The starting design was a 63-residue minibinder that laid its second and third helices against a largely helical face of an RNA-binding protein from Leptolyngbyaceae.

Target sequence: MGNHPSVDRGKQWLEQVLALSGLDVAVVAEIRESLCEHSCWLEIDPTNLNEAQQSALIGENGHVIDALQYLANVTLNLDVPEADKGAYTVDLSGYREARHQVLETLAEAAIAKLNAGNQEAEIPGLSAAERRQLHHWIEQNEELSTFSRGQEPERHLVVCRKAAVAPTE

Starting design: MTPQEEFEEYFKGSGKKLDLVAFLEQLAKFQKSIESENDSEESKELGKGFAKLLNEKIEEFKQ

The two are predicted to dock like this:
């Protein structure tokens, strides 16, 4: 099979959405392979966007671009036969890779605080999905444990050593 | 008022252009106020509501 029909649908939809906001930008769409699924990557071309527009489209900690990606997945799969449904990723200026590196850095800093003698280290500013991602990444170290504390939007990940673990609730 | 009704009220006075960033920030805010995860049933219904209103705006704008 050549291009999946979702590639053209995704590109056109996102370009139309951006045009509603007065943004005349191109979208580059391609299927990227993964272990478990194909994902259609919708890359917003930043050429006609200034830094303020790019920052606004990404939002604090990716809030805006994550919401846009969510809408892409809901909208582009609406009234689509199950066999033709796809997964969509929306990205701008390499945000997805950059965010992954930020999360790794935050986790490393939290671990460094524990190594320096603190009993807990907190990582604020994470979405629920990001807290799950870091939970799995950090708990690959059998000496470490994580739990979430607080309520949205102030809910944050706490990292500690298993020997000092408080009850998770 | 349900989060979907609050969202629909946001659109009633919007002009010919969509302020996409404000729209998406409103969606993200309502998702957080309902549940902690984007794939909850309430979050999915909110997303469908946003998608329907956005599609209507796209069609309106083409005219």

The binder's Leu18, in a loop, and Leu20 formed backbone hydrogen bonds around the target's Leu20 and Ser21. Helix 2 covered the target's Ala56, Val64, Ala67, Leu68 and Leu71, while helix 3 met its Trp13, Gln16, Val17, Leu20 and Thr75. All structures and binding effects described here were computed, not measured. Each candidate carried mutations in the binder and was compared with the working design, the best so far.

The first candidate, L18A + F61L, lowered predicted affinity. Both original side chains had rested on the target's Leu20, and the candidate had no reliable pose. Shrinking both probably left that hydrophobic residue poorly covered.

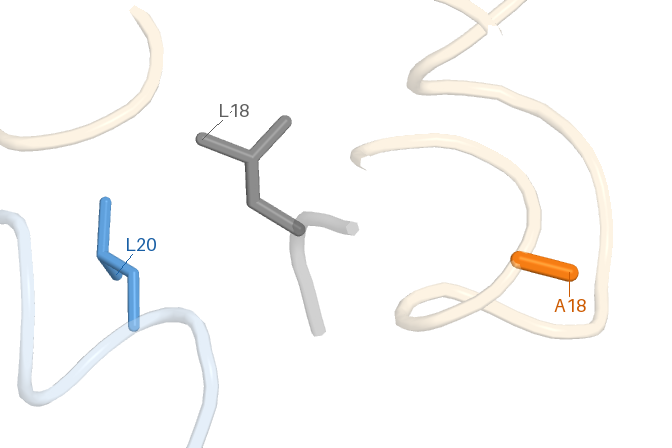
L18A beside the target's Leu20, overlaid on the earlier pose, with the old side chain gray, the new one orange and target residues blue. Throughout, dashed lines are the polar contacts of just the one model drawn; the discussion ignores those that don't recur across predictions.

The computed verdict on G47R + I58A was reduced binding. Gly47 had only grazed the target's Tyr70 and Val74, whereas Ile58 had packed against its Gln16 and Leu20. No dependable pose emerged; arginine may have crowded the interface, or alanine left a gap.

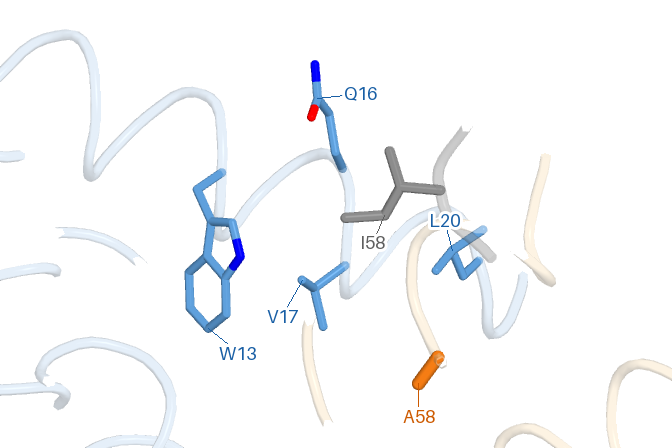
I58A overlaid on the earlier pose, with the target's Trp13, Gln16, Val17 and Leu20.

The L27F + E37L form was predicted to grip the target about as tightly as the working design. Phe27 kept leucine's contact with the target's Leu71 and traded Ala67 for Tyr70, apparently an even exchange. Loop position 37 made no lasting target contact either way.

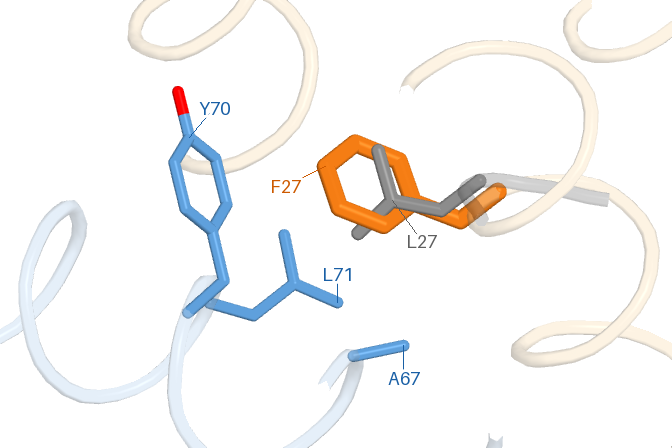
L27F with the target's Ala67, Tyr70 and Leu71.

With L54A + F61H, modelled binding deteriorated. Leu54 had lain against the target's Trp13 and Val17, and Phe61 against its Leu20. The candidate could not be placed with confidence, plausibly because a short alanine and a polar histidine suited this greasy patch poorly.

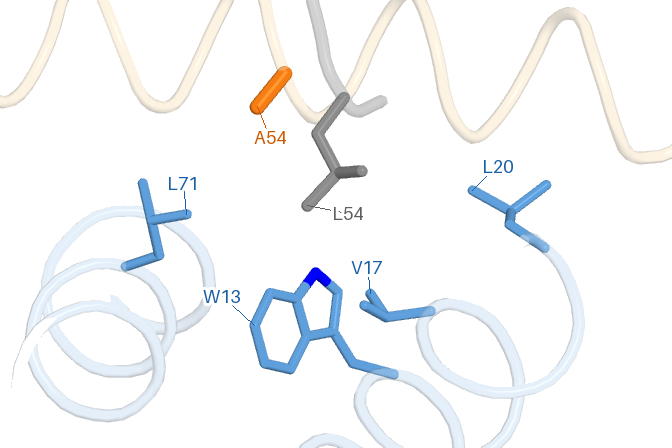
L54A overlaid on the earlier pose, with the target's Trp13, Val17, Leu20 and Leu71.

The model suggested that L18F + E37P left affinity higher than before, and this became the working design. Like leucine, Phe18 touched the target's Leu20 and made a backbone hydrogen bond to its Ser21, while Pro37 stayed off the target. The contacts did not explain the gain, though a broader ring or a stiffer loop might have contributed.

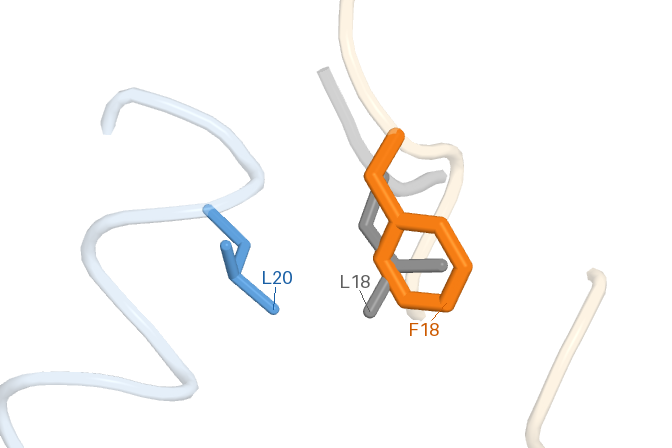
L18F with the target's Leu20.

Next came A51S + I58L, which helped predicted binding and was carried forward. Ala51 had been skimming the target's Leu71, Val74 and Thr75; serine's hydroxyl formed a hydrogen bond with Thr75. Ile58 had by now been packing only on the target's Leu20, whereas leucine, which branches farther from the backbone, also reached Gln16 and Val17. The binder's Val21 additionally picked up the target's Val64. Either mutation could have supplied the benefit.

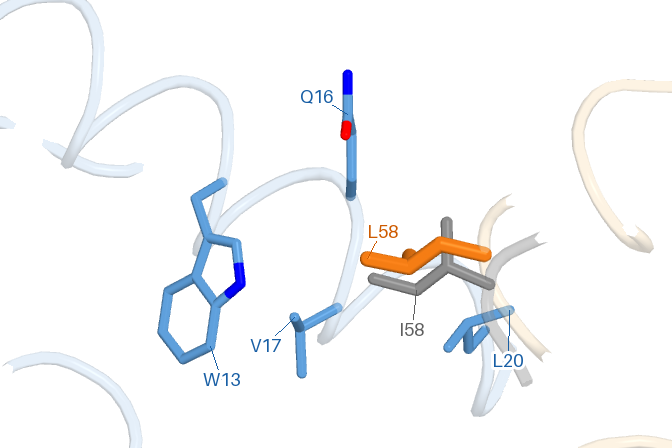
I58L with the target's Trp13, Gln16, Val17 and Leu20.

For L20Y + L27V, predicted affinity fell sharply. The binder's Leu20 had nestled against the target's Val17 and Leu18, with a backbone hydrogen bond to Ser21, and Leu27 had covered its Ala67 and Leu71. The pose became uncertain, perhaps because tyrosine was too bulky or valine too short.

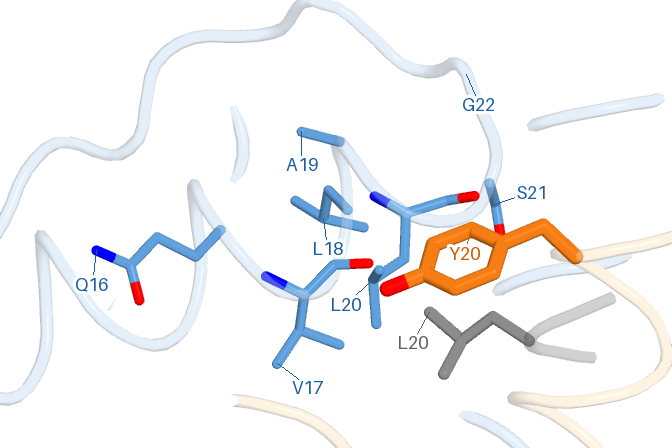
L20Y overlaid on the earlier pose, with the target's residues Gln16 through Gly22.

The computed verdict on L24Y + S51A was greatly reduced binding, with no trustworthy pose. Leu24 had sat among the target's Val64, Ala67 and Leu68, a nonpolar site likely to be awkward for a large, hydroxyl-tipped ring. Alanine also removed the group that had bonded to the target's Thr75.

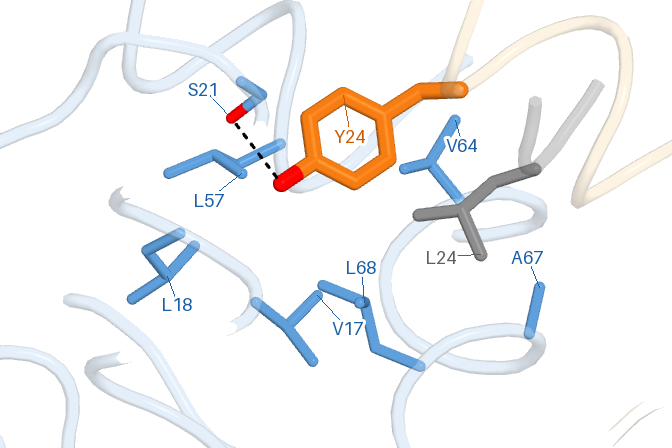
L24Y with the target's Val17, Leu18, Ser21, Leu57, Val64, Ala67 and Leu68.

The F18A + L54P form was expected to hold the target far less tightly. Phe18 had packed on the target's Leu20, with backbone hydrogen bonds to it and Ser21, and Leu54 had bridged its Trp13, Val17 and Leu71. No convincing pose remained. Besides the loss of two large side chains, proline, which lacks a backbone NH, may have disrupted helix 3.

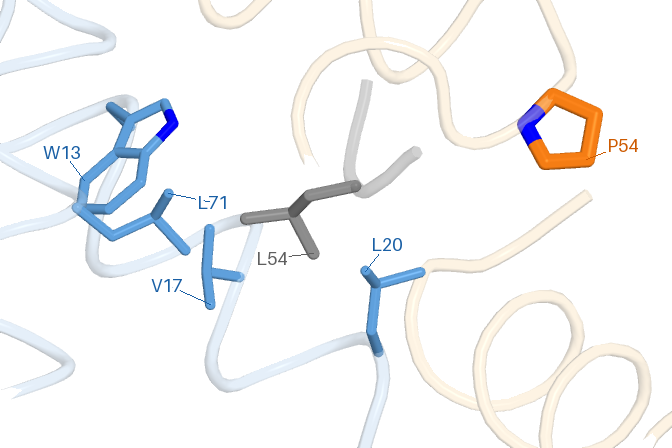
L54P overlaid on the earlier pose, with the target's Trp13, Val17, Leu20 and Leu71.

With V21L + Q31F, modelled binding deteriorated badly. Leu21 kept valine's contacts with the target's Ala56 and Leu57 but lost Val64, while Phe31 added Ala67 to glutamine's contact with Tyr70. Elsewhere, the binder's Phe18 lost its hydrogen bond to the target's Ser21, and Leu54 left the target's Leu71. New contacts, including the binder's Phe23 on that same Leu71, apparently did not compensate for the disturbed fit.

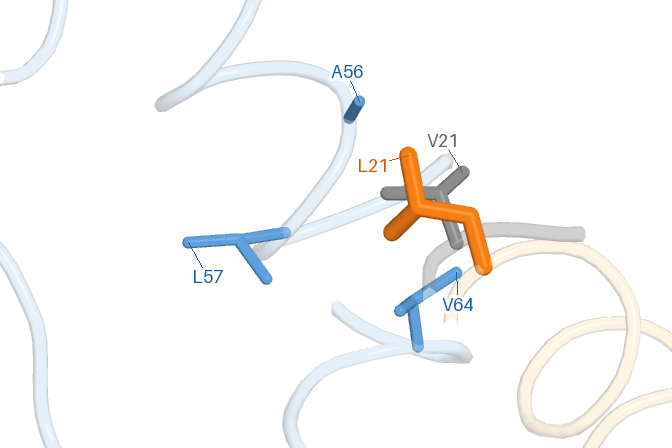
V21L with the target's Ala56, Leu57 and Val64.

The model put affinity for L20Y + L24W far lower than before and found no secure pose. The two leucines, about a helical turn apart, had fitted against the target's Val17 and Leu18 and its Val64, Ala67 and Leu68, respectively. Two large rings probably overfilled that space.

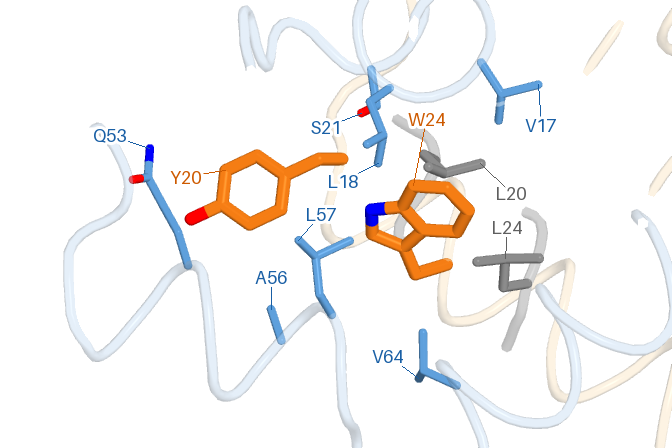
L24W and L20Y with the target's Val17, Leu18, Ser21, Gln53, Ala56, Leu57 and Val64.

The pair D19Y + Q31F hurt predicted binding severely, leaving the pose unresolved. Asp19 had only brushed the target's Ser21, and Gln31 had leaned on its Tyr70. Both candidates containing Phe31 fared very poorly, which cast suspicion on that ring, although it was never tested alone.

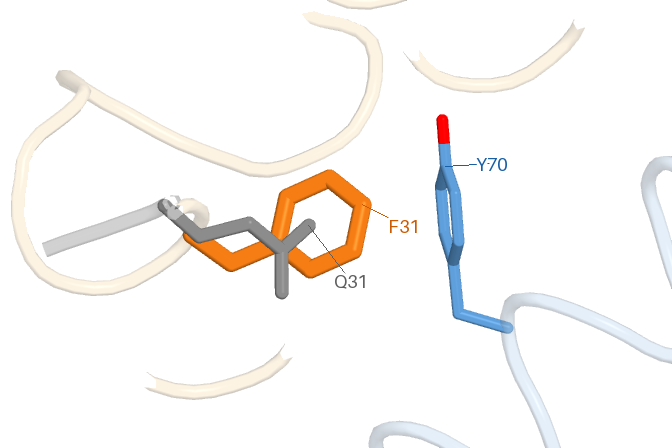
Q31F with the target's Tyr70.

For E25L + E35M, predicted affinity dropped steeply and no reliable pose was found. Glu25 had packed on the target's Val64, and Glu35 had only just reached its Glu152. These sparse contacts did not account for the size of the loss, but making two acidic positions greasy evidently brought no benefit.

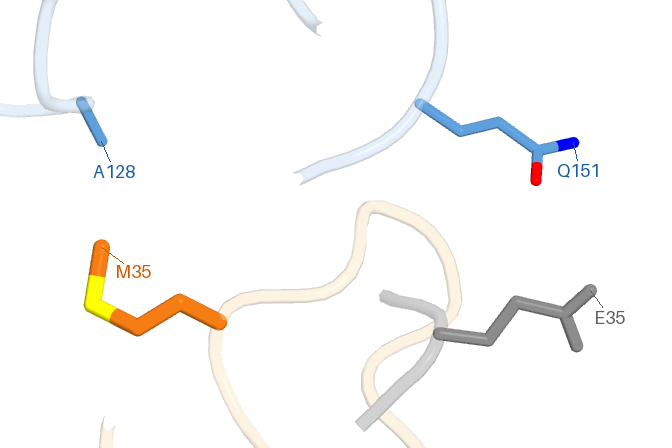
E35M overlaid on the earlier pose, with the target's Ala128 and Gln151.

The computed verdict on F18M + F61Y was much weaker binding, without a dependable pose. Both phenylalanines had pressed on the target's Leu20, and Phe61 also on its Ala19. Methionine's flexibility or tyrosine's hydroxyl may have spoiled this nonpolar fit.

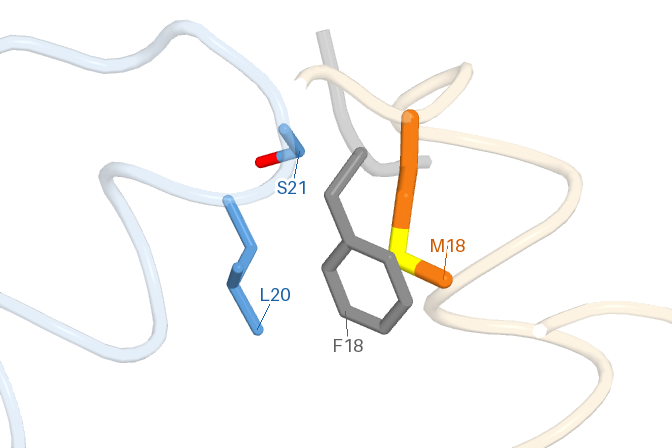
F18M with the target's Leu20 and Ser21.

The L20T + K44L form was predicted to grip more tightly and became the working design. Where the binder's Leu20 had packed on the target's Val17 and Leu18, the smaller, polar threonine hydrogen-bonded to the backbone of Ser21 and touched Leu23. Position 44 only grazed the target's Tyr70, before and after, making threonine the likelier, though unproven, cause.

The pose also shifted. The binder's Phe23 gained the target's Val17 and Ser21, and Leu24 gained Ala56. Meanwhile the binder's Val21 left the target's Ala56 and Leu57, and Phe18 lost its hydrogen bond to Ser21.

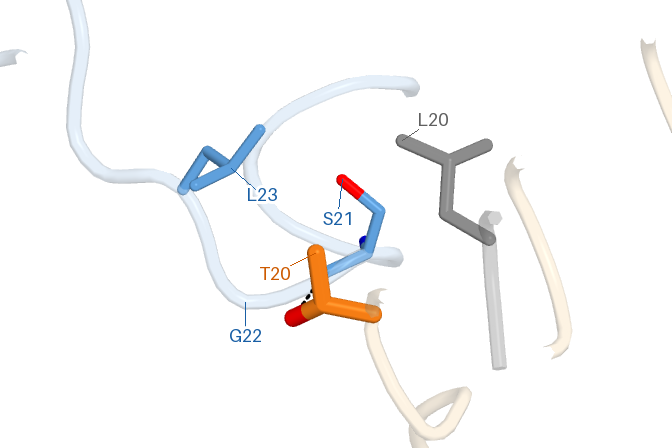
L20T with the target's Ser21, Gly22 and Leu23, the old binder overlaid on the new pose.

With K32E + S51A, modelled binding stayed about the same, and the working design was retained. Position 32 packed on the target's His63 with either charge. Ala51 gave up the hydrogen bond to the target's Thr75, keeping only light contact with it, Leu71 and Val74. Unless Glu32 offset a loss, that bond mattered little in this pose, hinting that tyrosine had been the main problem in L24Y + S51A.

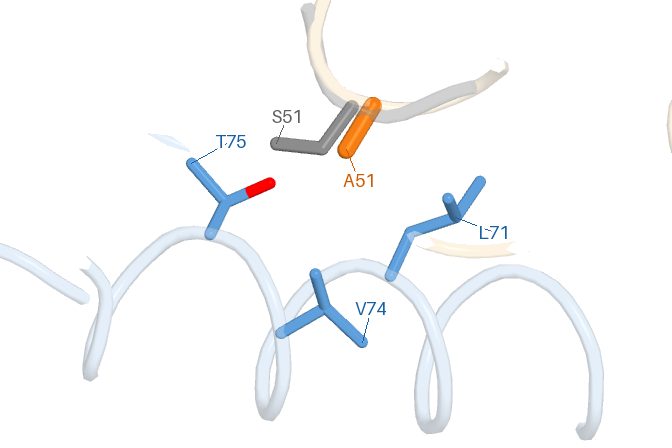
S51A with the target's Leu71, Val74 and Thr75.

The best design overall therefore carried L18F + L20T + E37P + K44L + A51S + I58L. It was predicted to bind far better than the start, with a confidently modelled interface.

Final design: MTPQEEFEEYFKGSGKKFDTVAFLEQLAKFQKSIESPNDSEESLELGKGFSKLLNEKLEEFKQ

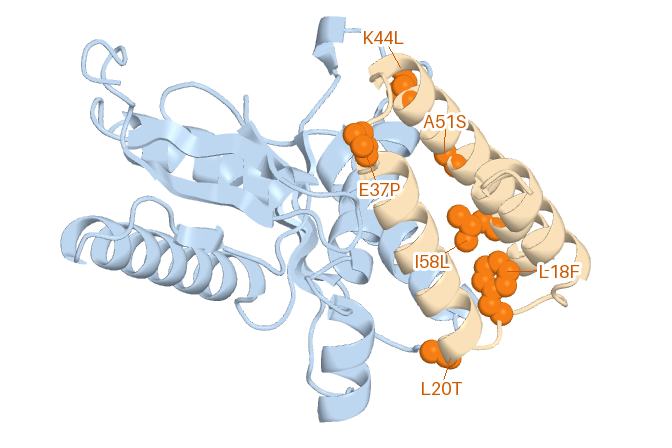
The whole final complex, with the target pale blue, the binder pale orange and side chains that differ from the start as orange spheres.

For this target, the predictions favored generous hydrophobic cover over its Val17 and Leu20, supplied by the binder's Phe18, Phe23, Leu54, Leu58 and Phe61. Along the neighboring surface, they favored leucine at binder position 24 against the target's Ala56, Leu57 and Val64, and at 27 against its Val64, Ala67 and Leu68, although phenylalanine was tolerated at 27 in an earlier pose. The binder's Phe30, Ile34 and Phe50 covered the target's Tyr70 and Leu71 but were never varied.

Polar side chains suited the margins. The binder's Thr20 bonded to the backbone of the target's Ser21, Gln31 to the backbone of Ala67, and Glu35 to His63, despite lying near the like-charged Asp66. Position 51 seemed to accept serine or alanine.

The predictions argued against large rings at binder positions 20, 24 and 31, against alanine at 18, 54 and 58, against proline at 54, and against replacing Phe61. Because mutations always came in pairs, each of these position-by-position preferences remains an inference.